Substitutions in a nanobody against a DUF2384 domain protein from Parvibium lacunae

Target sequence: MRSSNLHQSMSDPIDMQEGTLMDAISILKNEYPGDEAWVNYLSVFADNLDAQDDKSQYLAVIPDKQLAAILAVKMGKNATIWFSSPCSALEKRTPKDVFENEPMGGRVLRTLLMRMPI

Starting nanobody (VHH): QVQLQESGGGLVQTGGSLRLSCKASGRSSSFDSLAWSRQAPGKQREFVASIIYEDSGQYYSGSVKGRFTVSRDNAKETVYLQMNDLKPEDSAVYYCAARAWSFSGSEFYFHHYWGRGTQVTVSS

Co-folded model of the target and the binder:
């Protein structure tokens, strides 16, 4: 009798529950497309990243050079406001909190940015 | 209700020029940026150009850089895509998309709006 088939059936309740819900931050972290994809994303804006004259105001709030540069290019003056504001895509945590306190939080923000249509 | 309408597409010979327009109605004054994308038959949609309204920052894909220019006319609430030195590989449906932001309480939201597209066909 292959009663071990019941034991080996497709999934047990624990696996189903663990696969049922992931929070948005976990989804963004797990779906990070990799560092090569991030570099390619930045290359779309490369000439404009080098032209930023006043990067110090962004770095005072956004403590990562690549994030500060891309956010300044994509959002202008709203970059520092966005970084410091609760964000529904991040379960109402701020991008700052996620970057500084979430394990692999940089990947979360990179994934979020790469999914924005603009 | 926000609506975006592209216009200015058509048939043009290689080396020619076209100027696309994206006119917004409704809450267009809340937009912070607009982007152009394009989709050829059987291909994925690709980024073409964008403009950030506040500081007029302009961004281009490598395939169009130096040939295309994005610009904005605040008085007419219209964004343009000037396309010069057109090539057969530029043939596609061109779409505009606009972004707005808002707060709901203390939360920051982006809102995205899409146009219907305009056909550009470049003959060899």
């Amino acid at each position: 009798m292959r009663s071990s088939n019941l034991h080996q059936s497709m999934s047990d309740p624990i696996d189903m529950q663990e696969g049922t819900l992931m929070d948005a931050i976990s989804i963004l972290k797990n779906e990070y497309p990799g560092d090569e994809a991030w570099v390619n994303y930045l290359s779309v804006f490369a000439d404009n990243l080098d032209a930023q004259d006043d990067k110090s105001q962004y770095l005072a709030v956004i403590p990562d050079k690549q994030l500060a540069a891309i956010l300044a290019v994509k959002m202008g003056k709203n970059a520092t406001i966005w970084f410091s504001s609760p964000c529904s895509a991040l379960e109402k945590r701020t991008p700052k909190d996620v970057f500084e306190n979430e394990p692999m939080g940089g990947r979360v923000l990179r994934t979020l940015l790469m999914r924005m249509p603009i | 209700q926000v609506q975006l309408q592209e216009s200015g597409g058509g048939l043009v010979q290689t080396g020619g020029s076209l100027r696309l327009s994206c006119k917004a109605s409704g809450r267009s004054s809340s937009f912070d940026s607009l982007a152009w994308s394009r989709q050829a038959p059987g291909k994925q949609r690709e980024f073409v150009a964008s403009i950030i309204y506040e500081d007029s920052g302009q961004y281009y894909s490598g395939s169009v850089k130096g040939r295309f220019t994005v610009s904005r006319d605040n008085a007419k609430e219209t964004v343009y895509l000037q396309m010069n030195d057109l090539k057969p590989e530029d043939s596609a449906v061109y779409y505009c998309a606009a972004r707005a932001w808002s707060f709901s309480g203390s939360e920051f939201y982006f809102h995205h709006y899409w146009g219907r597209g305009t056909q550009v066909t470049v003959s060899s």

The site combines helical residues of the target, including V44, F45, V73 to M75, N78, I81 and W82, with loops around P86 to K92 and the terminal M116, P117 and I118. The nanobody covers it mostly with CDR3, helped by CDR2 and the framework. All structures and binding outcomes here are computed, not measured. Numbering is sequential along each chain. Substitutions are always in the nanobody, and each candidate is compared with the baseline, the best design up to that point.

The first candidate is S33K, at a CDR1 serine that only grazes target I118. Under S33K, the interface is predicted to become weaker. No reliable pose emerges, possibly because a long, charged side chain fits poorly beside that hydrophobic residue.

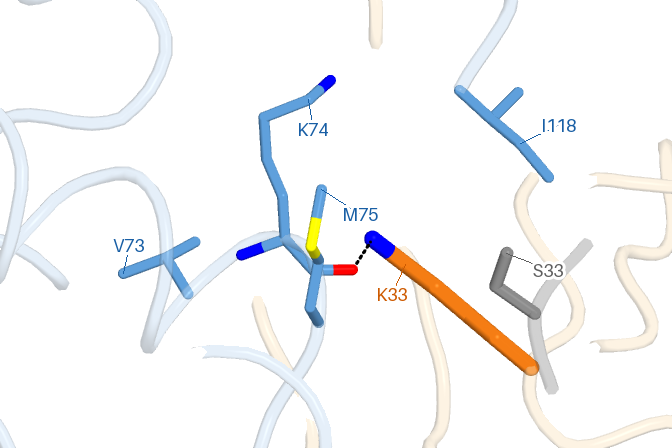
S33K near target V73, K74, M75 and I118, with the old side chain gray, the new one orange and target residues blue. Throughout, dashed lines are the polar contacts of just the one model drawn; the text follows the consensus of the predictions, so the two can differ.

Next is H112F in CDR3, where the histidine rests against target P117 and I118. Relative to the baseline, H112F is predicted to bind better. Phenylalanine keeps the same partners, and its nonpolar ring probably suits them better than a polar imidazole. This becomes the baseline.

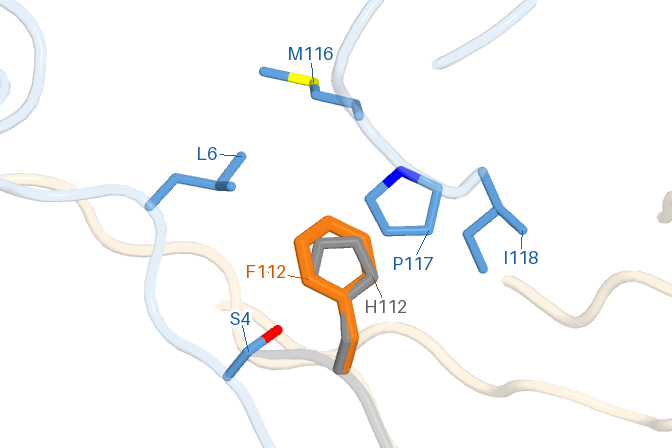
H112F beside target M116, P117 and I118.

Y53L replaces a CDR2 tyrosine that has no consistent target contact. The substitution is expected to leave affinity about the same. The pose shifts, but leucine finds no steady partner either, so the tyrosine stays.

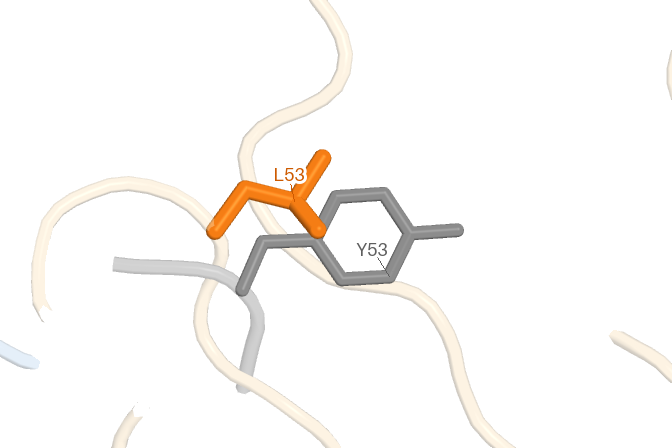
Y53L, with no target residue close enough to draw.

I52R, R99Y and S106G come together. I52 in CDR2 brushes target V73 to G76. In CDR3, R99 hydrogen bonds to the backbone of target K74 and lies against I118, while S106 touches target P86. With this set, the modelled interface becomes much weaker. There is no dependable pose to inspect. Losing the arginine's hydrogen bond is a plausible cause, but the three effects cannot be separated.

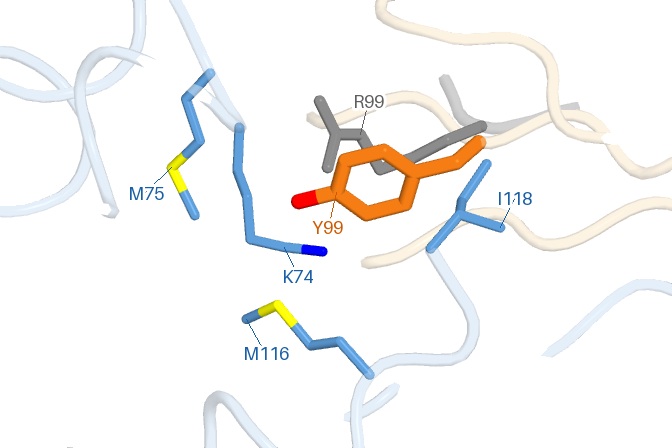
R99Y laid onto the earlier pose, near target K74, M75, M116 and I118.

Another candidate combines W101F, Y109R and F110D in CDR3. W101 contacts target N78, Y109 packs and hydrogen bonds with S88, and F110 sits against M75, W82 and M116. The combination is predicted to bind worse than the baseline. F101 reaches M75 as well as N78, but R109 lands near the like charge of target K92, and D110 keeps only W82, now with a hydrogen bond. The pose shifts, and although R99 gains target M116, the bonds from R99 and F108 to the target backbone disappear. Repulsion and a charge in a hydrophobic patch could both contribute.

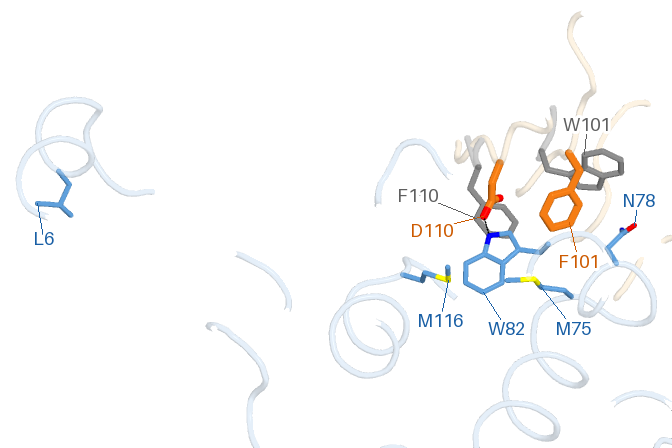
F110D and W101F among target M75, N78, W82 and M116.

D32Q changes a CDR1 aspartate that hydrogen bonds to target N78. It lowers predicted affinity. The pose becomes uncertain, and the longer, neutral glutamine may be unable to reproduce that bond.

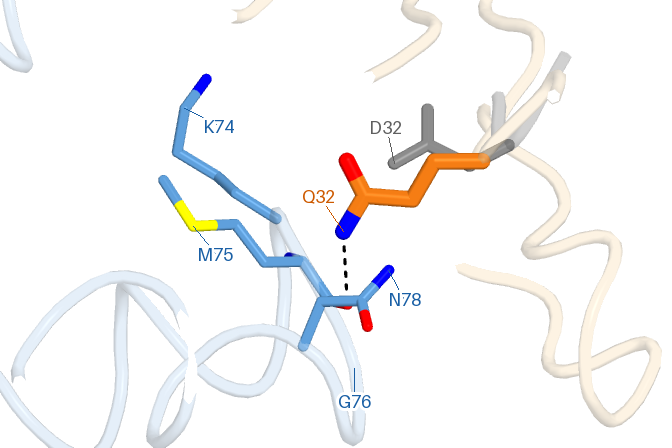
D32Q near target K74, M75, G76 and N78.

R99Q alters only the arginine that meets the target's K74 backbone and I118. Under R99Q, the computed interface becomes far weaker. No convincing pose remains. This isolates R99 as important, probably because glutamine lacks the reach and charge to engage the backbone carbonyl as well.

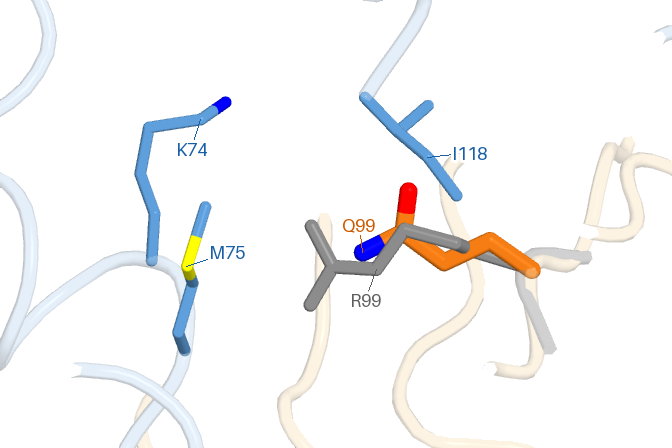
R99Q laid onto the earlier pose, near target K74, M75 and I118.

Then come R99K, W101Y and F112M, at the same arginine, the tryptophan on target N78 and the phenylalanine on P117 and I118. This candidate is expected to bind worse than the baseline. K99 hydrogen bonds to the backbones of target K74 and I118, but sits near K74's positive charge. Y101 touches M75 and N78, while M112 keeps only P117. Nanobody F110 also loses M75 and W82, and Y109 loses its packing on S88. Thinner packing and repulsion are reasonable suspects, with no single substitution to blame.

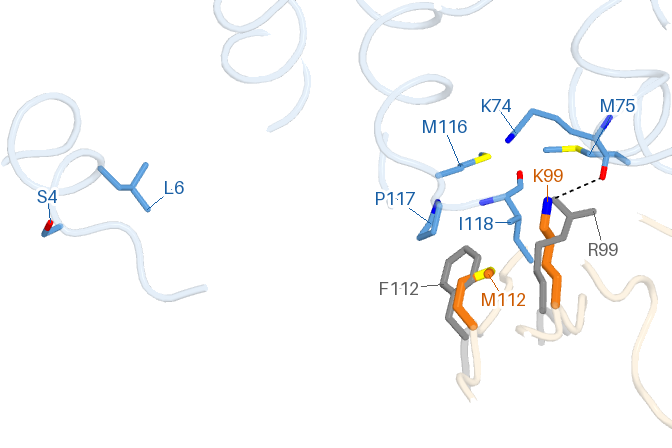
F112M and R99K near target K74, M75, M116, P117 and I118.

S106Y enlarges the CDR3 serine that touches target P86. The substitution reduces affinity in the prediction. Tyrosine makes no steady contact, and R99 comes off target I118, suggesting that the large ring disturbs the loop without adding anything.

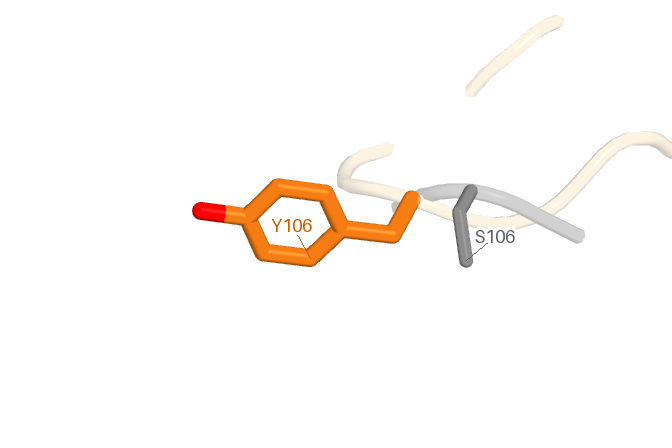
S106Y with the old nanobody laid onto the new pose and no target residue close enough to draw.

Y109Q replaces the tyrosine that packs and hydrogen bonds with target S88. The modelled interface ends up neither stronger nor weaker. Glutamine hardly reaches S88, while nanobody F108 picks up target N78. The ring appears dispensable, though the baseline is unchanged.

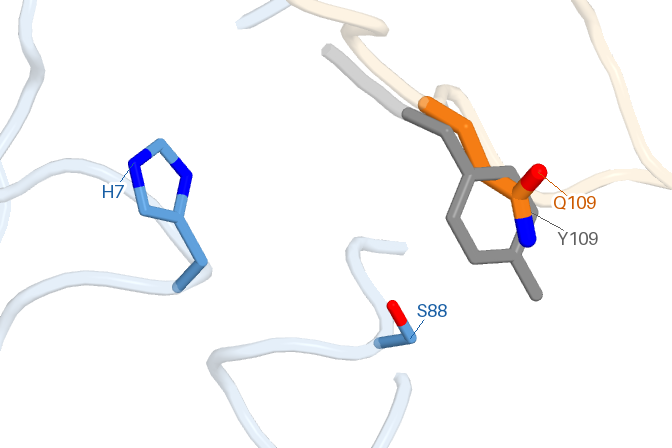
Y109Q near target H7 and S88.

W101L shrinks the tryptophan lying against target N78. Relative to the baseline, it is predicted to bind about the same. Leucine only skims N78, and R99 loses target I118, so neither packing contact seems critical in this pose. The tryptophan stays.

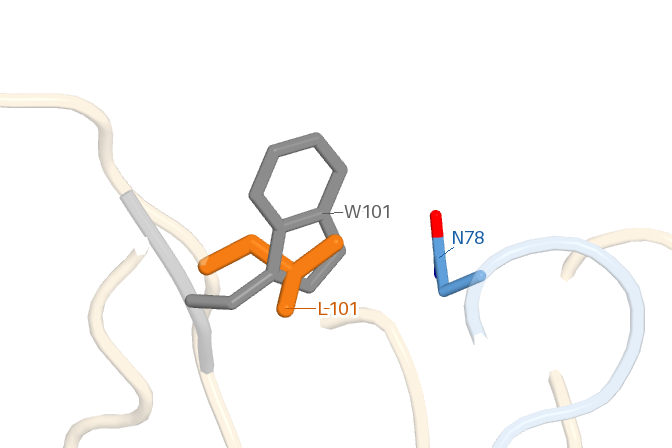
W101L beside target N78.

Y109D returns to the tyrosine on target S88. The substitution greatly boosts predicted affinity. Aspartate hydrogen bonds to both the backbone and the side chain of S88. The pose shifts: nanobody A97 meets target P117, W101 gains M75 and W82, and R99 leaves I118. A short carboxylate probably grips this loop in a way that tyrosine and glutamine cannot, and the nearby target K92 may favor its charge. This is the new baseline.

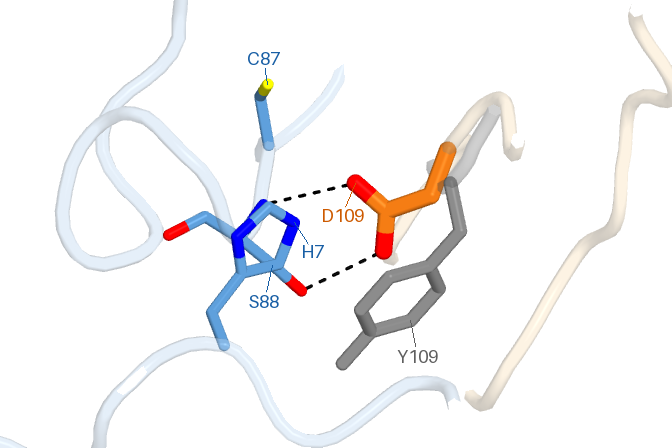
Y109D near target H7, C87 and S88.

F103W, E107L and H111N all fall in CDR3. F103 now barely reaches target I81, E107 contacts P86 and K92 and forms a salt bridge with the latter, and H111 has no steady partner. Under these substitutions, the interface is expected to become stronger. W103 packs against I81 and S85, L107 covers P86, C87 and K92, and N111 remains out of contact. Broader packing may outweigh the lost salt bridge, but the credit belongs to the set. All three join the baseline.

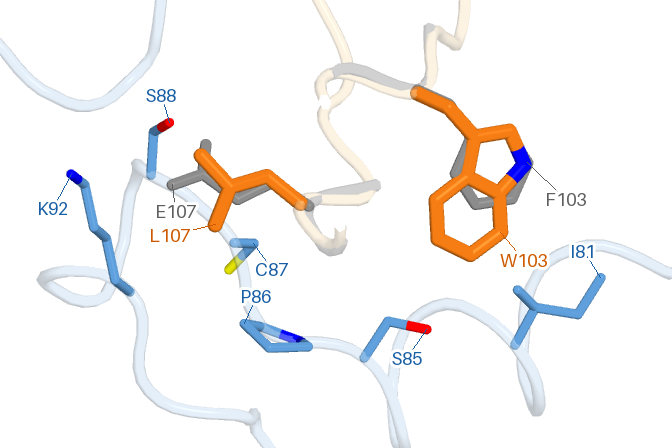
E107L and F103W near target I81, S85, P86, C87 and K92.

R99K, F108L and Y113D form another CDR3 set. R99 bonds to the target's K74 backbone, F108 packs against N78, I81 and W82 while pairing backbones with P86, and Y113 has no regular contact. This candidate is predicted to bind far worse than the baseline. It yields no trustworthy pose. An earlier candidate with K99 still had one, so losing the F108 ring or adding a charge at 113 may contribute, though the backgrounds differ.

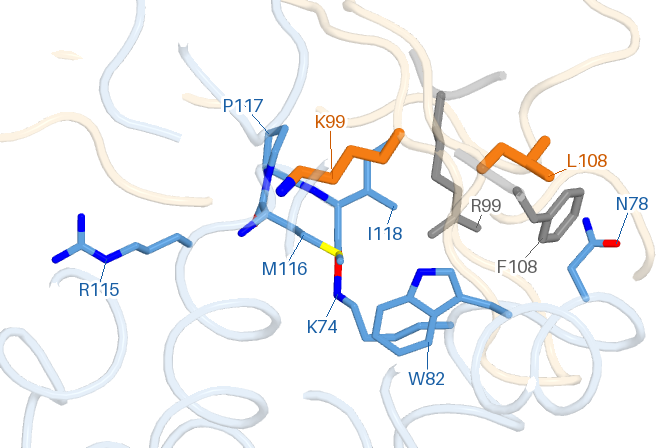
F108L and R99K laid onto the earlier pose, near target K74, N78, W82 and M116 to I118.

Y113L changes only that unengaged tyrosine. It leaves computed affinity roughly unchanged. Leucine has no lasting contact either, consistent with a position that does little at the interface, and it is not carried forward.

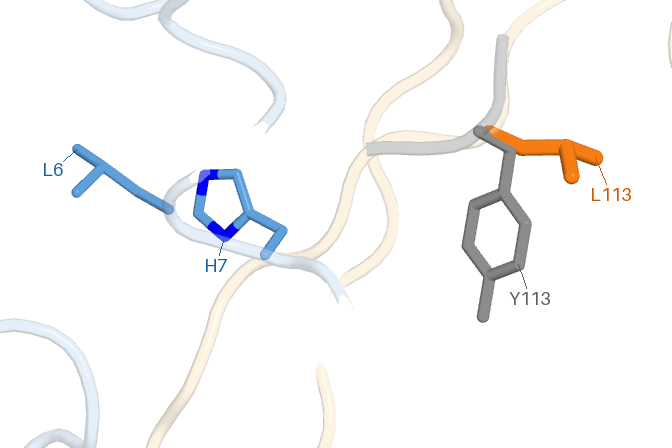
Y113L near target L6 and H7.

D109S replaces the aspartate that packs against target S88 and bonds to its backbone and side chain. Under D109S, the predicted interface becomes much weaker. Serine only grazes S88, and nanobody W103 loses target S85, although R99 regains I118. Being small and polar is apparently not enough, which points to the carboxylate itself. D109 stays.

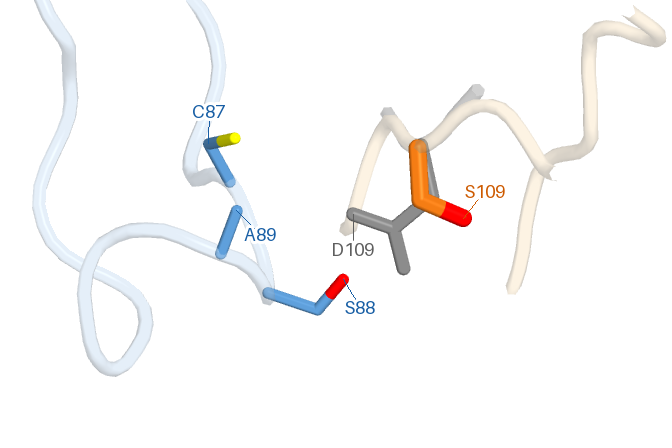
D109S near target C87, S88 and A89.

The best design overall carries F103W, E107L, Y109D, H111N and H112F. It is predicted to bind far better than the starting nanobody, with a confidently modelled interface.

Final sequence: QVQLQESGGGLVQTGGSLRLSCKASGRSSSFDSLAWSRQAPGKQREFVASIIYEDSGQYYSGSVKGRFTVSRDNAKETVYLQMNDLKPEDSAVYYCAARAWSWSGSLFDFNFYWGRGTQVTVSS

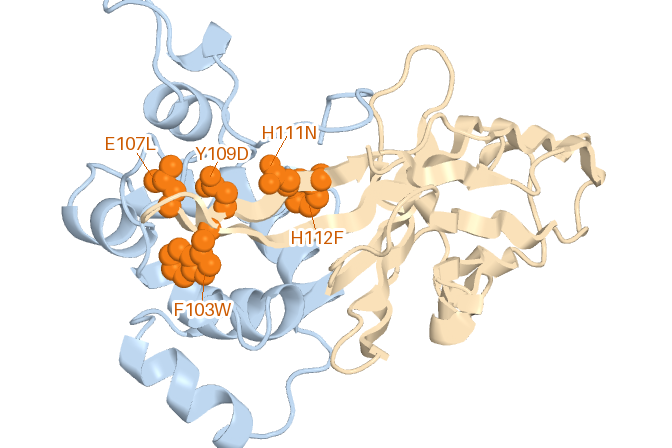
The final complex, with the target pale blue, the nanobody pale orange and side chains that differ from the start as orange spheres.

For this target, the predictions favor two polar anchors in CDR3: arginine at 99 for the target's K74 backbone, and aspartate at 109 for S88. Around them they favor hydrophobic cover, with phenylalanine at 112 on target M116 to I118. F108 on target I81 and W82, and F110 on W82 and M116, look worth keeping, though neither was changed alone. W103 and L107 extend the packing along target I81 and S85 to K92, with support only as a set alongside N111. Outside CDR3, nanobody F47 and Y59 cover target V44, F45 and V73, and K65 pairs with D47, all untested by substitution.

Leucine appears tolerated at nanobody positions 53 and 113, and at 101 in the earlier pose. The predictions argue against lysine at 33, tyrosine at 106, glutamine at 32 or 99, and serine in place of D109. More tentatively, they disfavor a positive charge at 109 near target K92 and a negative one in the hydrophobic patch at 110.